The target was a YdhG-like domain-containing protein from Aliicoccus persicus, or possibly one domain of it. The binder was a 123-residue nanobody, numbered sequentially rather than by an antibody scheme.

Target sequence: MDINEYLDGYSETQQAFVQEIFDWISEKYPQLKQEVKWNQPMYTHEGTYIIAFSLSKAHMSVSPEFKGMDVFKDKIEAAGYTHSKMLFRIKYTDKVDYDLLSEMIEFNIEDKAGYTKFWRG

Starting nanobody: QVQLQESGGGLVQAGGSLRLSCAASERSDNIFLMGWFRQAPGREREFLAQIFWEEGITYYAESVKDRTTISRDNAKNTVYLEMNNLNADDTGIYFCAAIILLEDLGGALKEYWGQGTQVTVSS

Predicted structure:
């Protein structure tokens, strides 16, 4: 499944919301590869997981892996996003904190430099 | 460490249903998600369904969503797959998979796969 096929299953509002974020990631981080794995659109760097997304009716879930969740827990909460152990949620009505997304993405790129396995292990 | 044990496969008549289960041997509070895949002979493994463990949110492959249900029992570390109205195209090996956090390894996430259970749909 490619990203366009994934998005076809969602409303125009959901597609626009998510596409804006994905376009921003692709433009700012051209070294990342966009793909769909585990039915989740995601970005990888040289085969390793950097950040992934999954869409539900009311929100987009975001996962920068457990270490990313752990490192950024306070900033996630300060941005007003709910979270579980492994993901946080941006409602389609929320403002997207692009500075936070940048920090998470850049953290994982640096922390996983040279890493080739898909999951941090 | 973690082992996934599938059960419930076998021979099913066309139009019938399958009900599979998969138990994870340990680390019930560390499951991120579990899911089901299948592989028909000579084909690539395809995604069927998944459930995010803490959230309970489910996702399905479009091709099977009308007749498929994934569910979980937290107390038993077990994920279930029910699929109705089976046909010959549903024949294959059904795999349980899980993404599990290994806190003792610095918060690593690891992907685990069961050995698979054969489902054969006869007409």
């Amino acid at each position: 499944m490619d990203i366009n096929e994934y998005l076809d299953g969602y409303s125009e509002t959901q597609q626009a919301f998510v596409q804006e974020i994905f376009d921003w990631i692709s433009e700012k981080y051209p070294q990342l590869k966009q793909e769909v794995k585990w039915n989740q659109p995601m970005y990888t760097h040289e085969g390793t997981y950097i950040i992934a997304f999954s869409l539900s009716k009311a929100h987009m879930s975001v996962s920068p892996e457990f270490k990313g969740m752990d490192v950024f827990k306070d900033k996630i909460e300060a941005a007003g996003y709910t979270h579980s152990k492994m993901l946080f949620r941006i409602k389609y009505t929320d403002k997207v904190d692009y500075d936070l997304l940048s920090e998470m993405i850049e953290f994982n790129i640096e922390d996983k430099a040279g890493y080739t396995k898909f999951w941090r292990g | 460490q973690v082992q996934l044990q599938e059960s419930g496969g076998g021979l099913v008549q066309a139009g019938g249903s399958l009900r599979l289960s998969c138990a994870a041997s340990e680390r019930s509070d560390n499951i991120f998600l579990m899911g089901w895949f299948r592989q028909a002979p000579g084909r690539e493994r395809e995604f069927l369904a998944q459930i995010f463990w803490e959230e309970g949110i489910t996702y399905y492959a479009e091709s099977v969503k009308d007749r498929t249900t994934i569910s979980r029992d937290n107390a038993k570390n077990t994920v279930y797959l029910e699929m109705n109205n089976l046909n010959a195209d549903d024949t294959g090996i059904y795999f349980c998979a899980a993404i599990i956090l290994l806190e003792d390894l610095g918060g690593a996430l690891k992907e685990y796969w069961g050995q698979g259970t054969q489902v054969t749909v006869s007409s």

The target's site comprised strand residues such as Gln40, Ser54 and Arg89, helical Phe66, and loops bearing Trp38, Lys85, Met86, Leu87 and Trp119. Each round applied replacements to the reference, the best design so far. All structures and binding effects were computed, and only experiments could confirm them.

## Round 1: positions 50, 101 and 109

Per the model, binding after Gln50 to Ile, Leu101 to Met and Leu109 to Arg fell far below the reference. In CDR2, Ile50 exchanged a hydrogen bond to the backbone of target Trp38 for nonpolar contact. In CDR3, Met101 kept leucine's partners, while Arg109 lost target Met86. Either loss could have contributed.

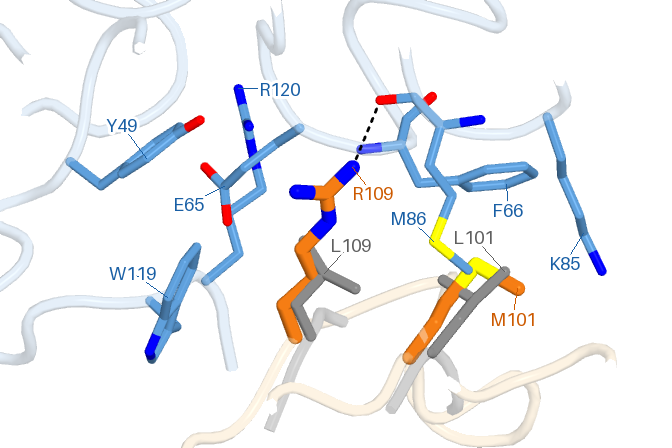
Leu109 to Arg and Leu101 to Met near target Phe66, Met86 and Trp119, with old side chains gray, new ones orange and target residues blue. Throughout, dashed lines are the polar contacts of just the one model drawn; only those that persist from model to model count as bonds in the text.

## Round 2: position 52

Phe52 to Trp, in CDR2, sharply lowered predicted binding. Both rings lay against target Gln40, Ser54 and Leu87, but binder Glu54, Glu55 and Tyr59 lost hydrogen bonds to the target. The larger ring may have displaced these neighbors.

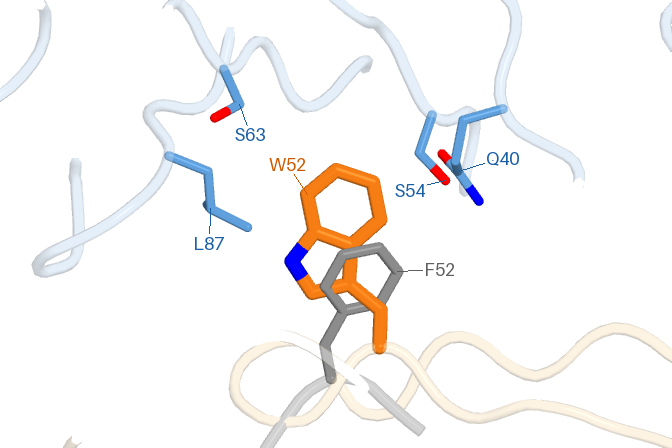
Phe52 to Trp with target Gln40, Ser54 and Leu87.

## Round 3: position 109

In predicted binding, Leu109 to Met was an improvement, and it became the reference. Methionine kept the contacts with target Glu65, Met86 and Trp119 and the backbone hydrogen bond to Arg120. Binder Tyr59 gained a hydrogen bond to target Ser56. A flexible, unbranched side chain may have fitted better among the same partners.

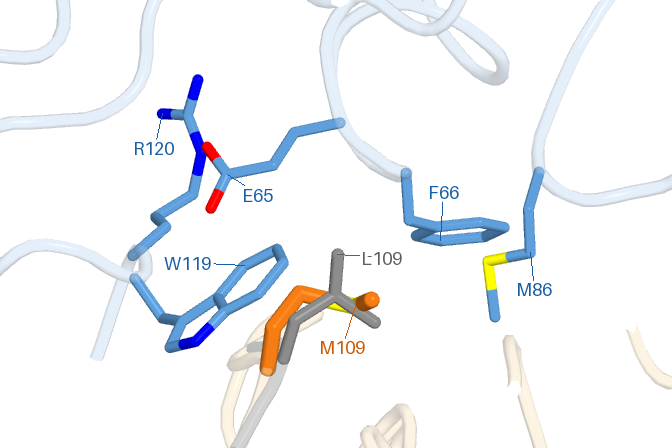
Leu109 to Met with target Glu65, Met86, Trp119 and Arg120.

## Round 4: position 52

Phe52 to Asn was predicted to enhance affinity and was carried forward. The small amide only grazed target Gln40 and Ser54 and no longer reached Leu87. Binder Asp29 gained a salt bridge to target Lys85, although binder Arg27 brought a like charge near that lysine. The local contacts did not explain the gain.

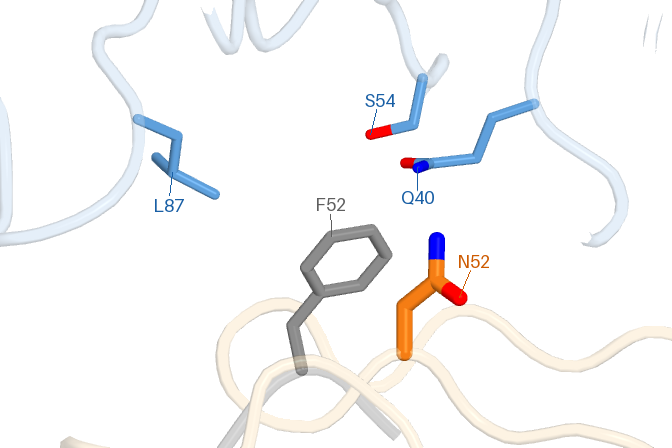
Phe52 to Asn with target Gln40, Ser54 and Leu87.

## Round 5: position 99

With Ile99 to Val, in CDR3, the nanobody was expected to bind less tightly. Both residues touched target Trp38 and Trp119. Valine, one carbon smaller, may have filled the space less well in this reference, but the contacts gave no clear cause.

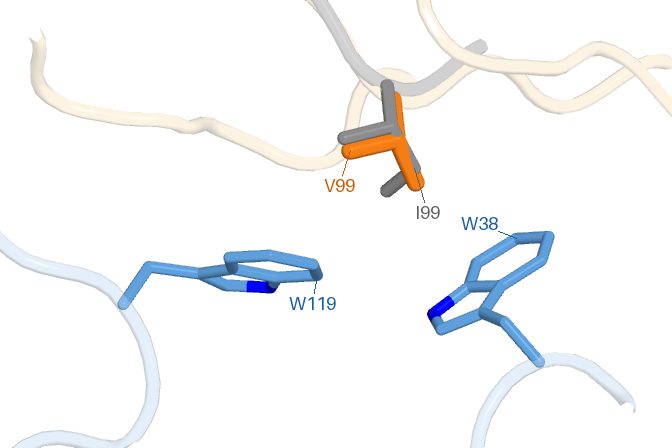
Ile99 to Val with target Trp38 and Trp119.

## Round 6: position 110

The binder was changed by Lys110 to Asp, in CDR3, and a large predicted impairment followed. Lysine had no stable target contact, and aspartate only brushed target Trp119. Binder Gln50 lost its hydrogen bond to target Asn39, so the charge reversal may have acted indirectly, perhaps through loop shape.

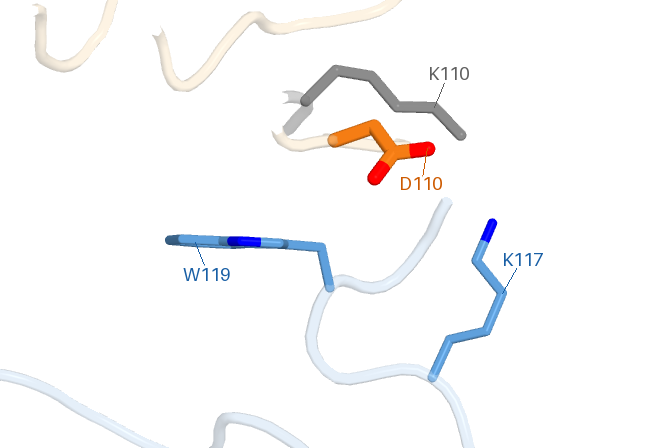
Lys110 to Asp with target Lys117 and Trp119.

## Round 7: positions 31, 101 and 109

Modelled binding after Ile31 to Val, Leu101 to Ser and Met109 to Trp moved downward. Position 31, in CDR1, remained marginal to the interface. Ser101 gave up leucine's contacts with target Phe66 and Lys85 and scarcely reached Met86. Trp109 extended to target Tyr49, Glu65 and Phe66 but lost the backbone hydrogen bond to Arg120, so its wider reach came with a possible cost.

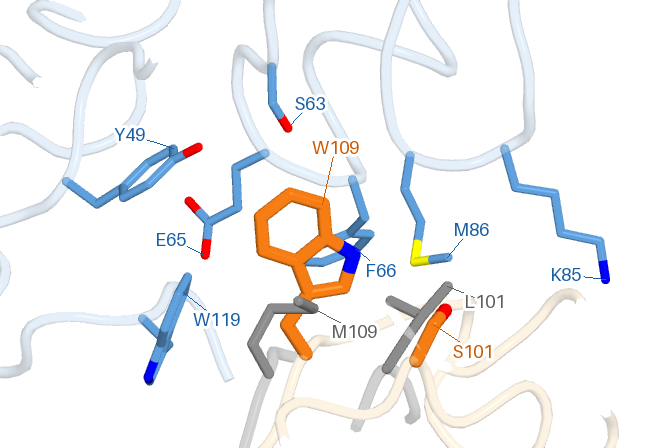
Met109 to Trp and Leu101 to Ser with target Tyr49, Phe66, Met86 and Trp119.

## Round 8: position 103

Glu103 to Pro, in CDR3, brought predicted binding down against the reference. Glutamate had rested against target Phe66 and formed a salt bridge with Lys85, whereas proline made no lasting contact. Losing the charge pair was a plausible cause, as was a more constrained backbone.

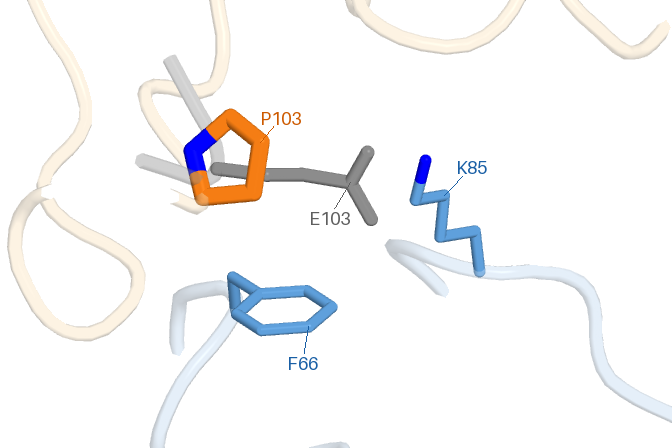
Glu103 to Pro with target Phe66 and Lys85.

## Round 9: positions 33, 59 and 101

In computed binding, Leu33 to Gly, Tyr59 to His and Leu101 to Lys together were a large step backward. The variant could not be placed reliably, so its contacts were unknown. In the reference, Leu33 of CDR1 had met target Trp38, Tyr59 of CDR2 had hydrogen-bonded to target Tyr6 and Asn39, and Leu101 had met target Phe66, Lys85 and Met86. Disturbing these separate patches at once may have left too little anchorage.

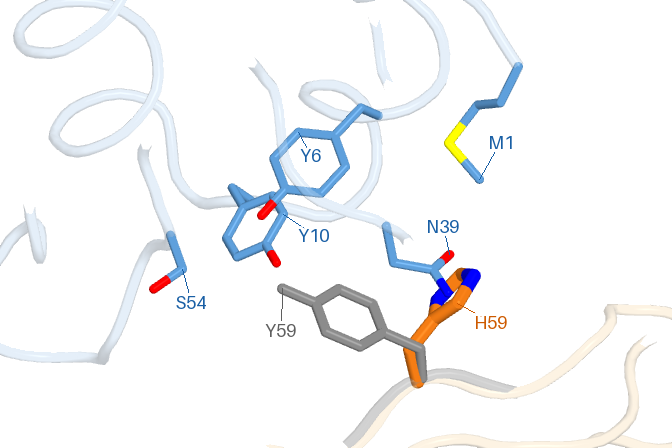
Tyr59 to His, with the variant laid onto the earlier design's pose, near target Tyr6, Tyr10 and Asn39.

## Round 10: positions 59, 101 and 108

The variant with Tyr59 to His, Leu101 to Gly and Ala108 to Gln was predicted to have lower affinity. Binder His59 still touched target Tyr6 and Asn39, but without tyrosine's hydrogen bonds. Gly101, lacking a side chain, hardly reached target Phe66 and Met86. Gln108, in CDR3, added contact with target Arg120, which apparently did not compensate.

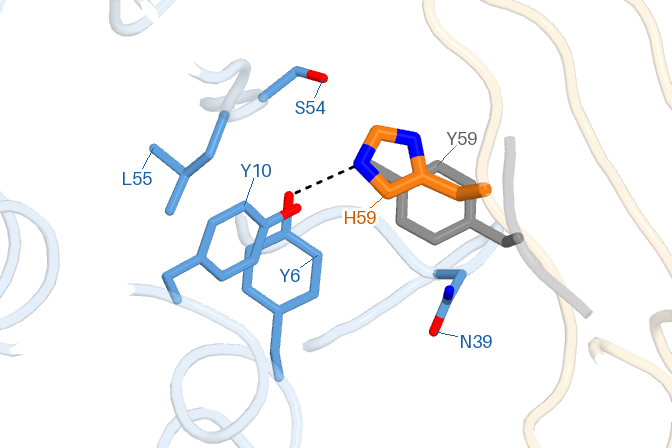
Tyr59 to His with target Tyr6, Tyr10 and Asn39.

## Round 11: position 55

With Glu55 to Asp, in CDR2, weaker binding was expected. Glutamate had hydrogen-bonded to target His59 and Ser61, touched Leu87 and formed a salt bridge with Arg89. Aspartate kept only the bond to Ser61. Since the charge was unchanged, the shorter reach was the likely cause.

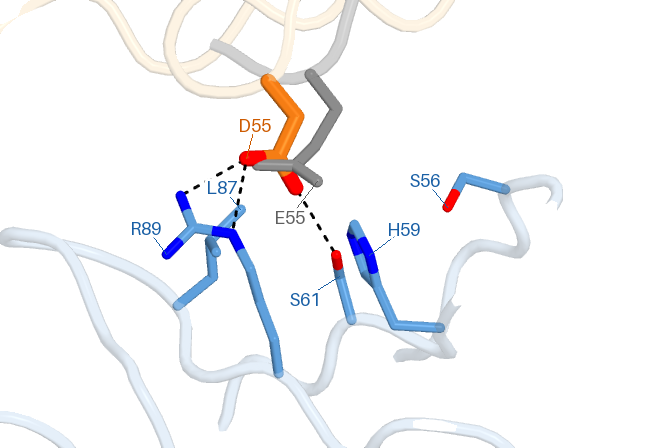
Glu55 to Asp with target His59, Ser61, Leu87 and Arg89.

## Round 12: positions 33, 52 and 99

The binder was changed by Leu33 to Met, Asn52 to Phe and Ile99 to Val. Predicted binding was enhanced, and this variant became the reference. Met33 kept target Trp38 and also reached Trp119, while Val99 touched both tryptophans. Phe52 restored close contact with target Gln40, Ser54 and Leu87.

Earlier single replacements had favored Asn52 and Ile99, so context probably mattered. The longer methionine may have complemented the smaller valine, but no variant isolated its effect.

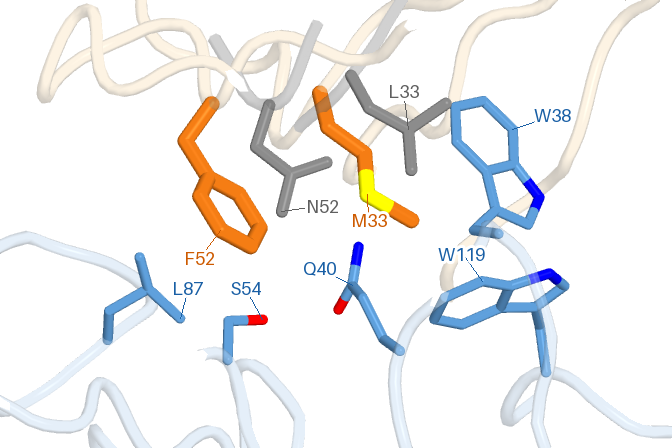
Asn52 to Phe and Leu33 to Met with target Trp38, Gln40, Leu87 and Trp119.

## Round 13: position 101

With Leu101 to Phe, modelled binding moved neither clearly up nor down, and leucine was retained. The ring kept target Phe66 and Met86 and added Lys85. Binder Glu103 regained its salt bridge to that lysine, while binder Asp29 and Asn30 lost hydrogen bonds to it. These changes may have offset one another.

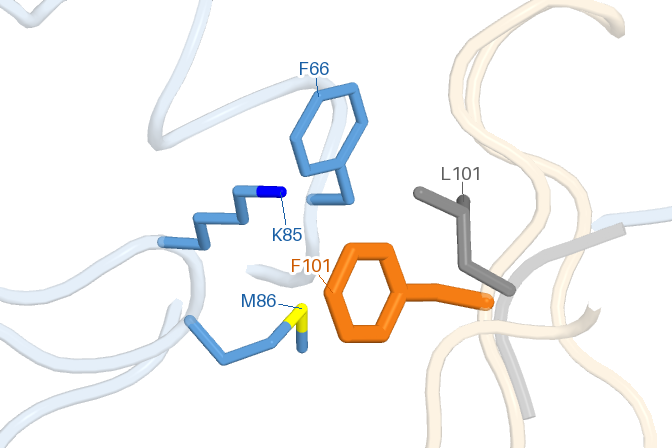
Leu101 to Phe with target Phe66, Lys85 and Met86.

## Round 14: position 97

Ala97 to Val, at the base of CDR3, sent predicted binding steeply down. Valine still touched target Trp38, but binder Glu111 lost its hydrogen bond to that residue, and salt bridges gained elsewhere did not make up the difference. The branched side chain may have crowded the tryptophan.

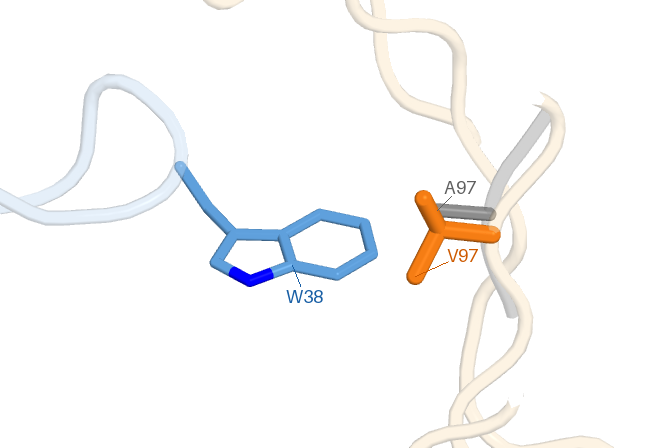
Ala97 to Val with target Trp38.

## Round 15: positions 35, 57 and 97

In predicted binding, Gly35 to Phe, Ile57 to Met and Ala97 to Phe were a setback. Phe35, in CDR1, made close contact with target Trp38, while Phe97 and the binder's framework Phe37 lost theirs. Met57, in CDR2, settled against target Ser54 and Ser56. The added rings may have disrupted the fit around Trp38, though their separate effects were unresolved.

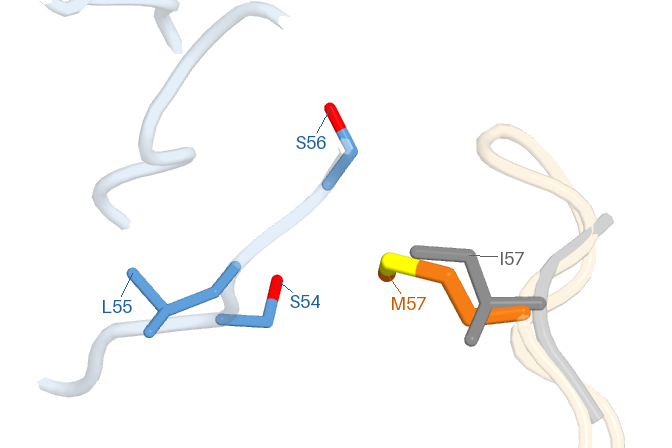
Ile57 to Met, with the old binder laid onto the new pose, near target Ser54, Leu55 and Ser56.

## Round 16: positions 29, 54 and 107

The combination of Asp29 to Leu, Glu54 to Phe and Gly107 to Glu was computed to lower affinity. Asp29 in CDR1 and Glu54 in CDR2 had both hydrogen-bonded to target Lys85, and neither hydrophobic replacement held a stable contact. Glu107, in CDR3, touched target Phe66 but approached the like charge of Asp70. Both lost bonds and repulsion could have contributed.

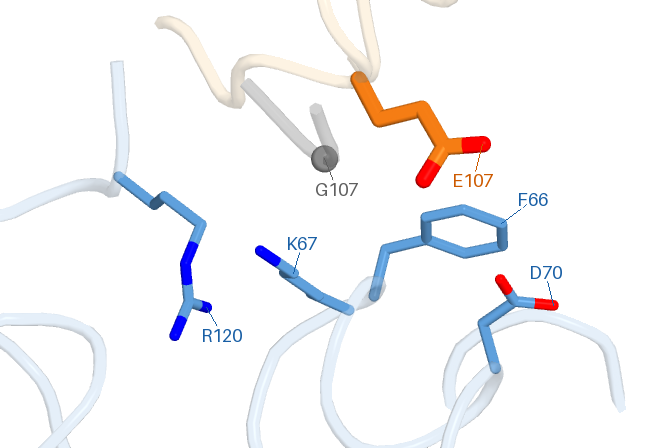
Gly107 to Glu with target Phe66, Lys67, Asp70 and Arg120.

## Round 17: position 109

With Met109 to Leu, the nanobody was expected to bind less tightly. Leucine kept methionine's partners and added target Glu65, but binder Leu101 lost target Met86 and binder Asp29 lost its bond to target Lys85. As in round 3, methionine was preferred, possibly because it accommodated its neighbors better.

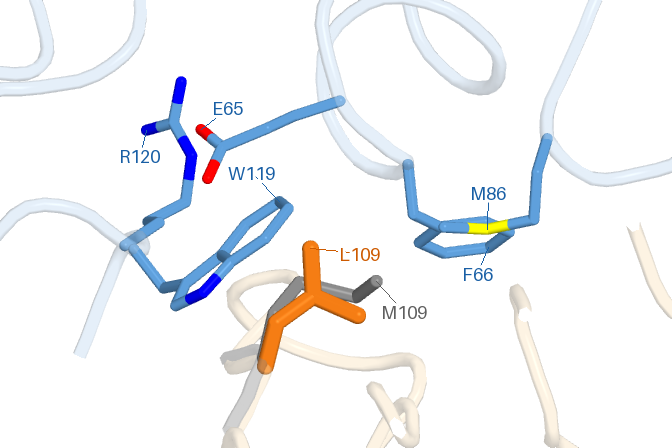
Met109 to Leu with target Glu65, Met86, Trp119 and Arg120.

## The resulting design

The best design came from round 12 and differed from the start by Leu33 to Met, Ile99 to Val and Leu109 to Met. Its predicted binding was far better, and its interface was modelled with confidence.

Final nanobody: QVQLQESGGGLVQAGGSLRLSCAASERSDNIFMMGWFRQAPGREREFLAQIFWEEGITYYAESVKDRTTISRDNAKNTVYLEMNNLNADDTGIYFCAAVILLEDLGGAMKEYWGQGTQVTVSS

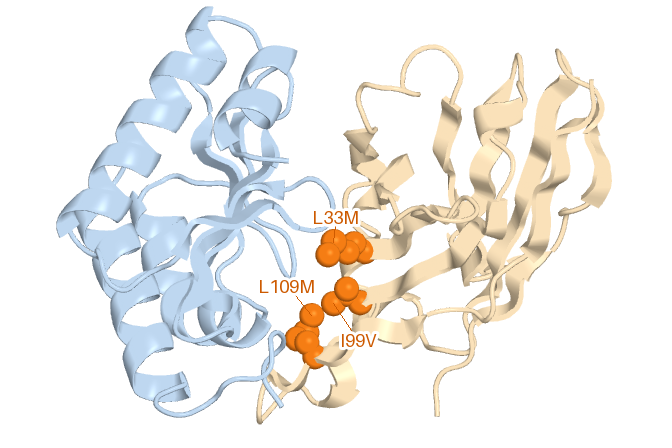
The whole final complex, with the target pale blue, the binder pale orange and side chains that differ from the start as orange spheres.

## What the predictions favored

The predictions favored a close, mostly nonpolar fit around target Trp38 and Trp119. Binder Met33, Phe37, Phe47, a small Ala97 and Val99 surrounded Trp38, and Glu111 hydrogen-bonded to both tryptophans. Val99 was favored only together with Met33 and Phe52. The best-supported single choice was methionine at binder position 109, against target Met86 and Trp119, with its backbone bonded to Arg120.

Target Phe66 and Met86 appeared to suit a sizeable hydrophobic residue at binder position 101, either leucine or phenylalanine. Position 52 accepted phenylalanine or asparagine, depending on context. At the polar edge, the predictions favored the longer acid at binder position 55, glutamate over proline at 103 and, less certainly, hydrogen-bonding residues at 29, 54 and 59.

They disfavored tryptophan at binder position 52, added bulk at 97, aspartate in place of Lys110, and combinations that stripped away nonpolar contacts or hydrogen bonds. Additional contacts alone were no reliable guide to better predicted binding.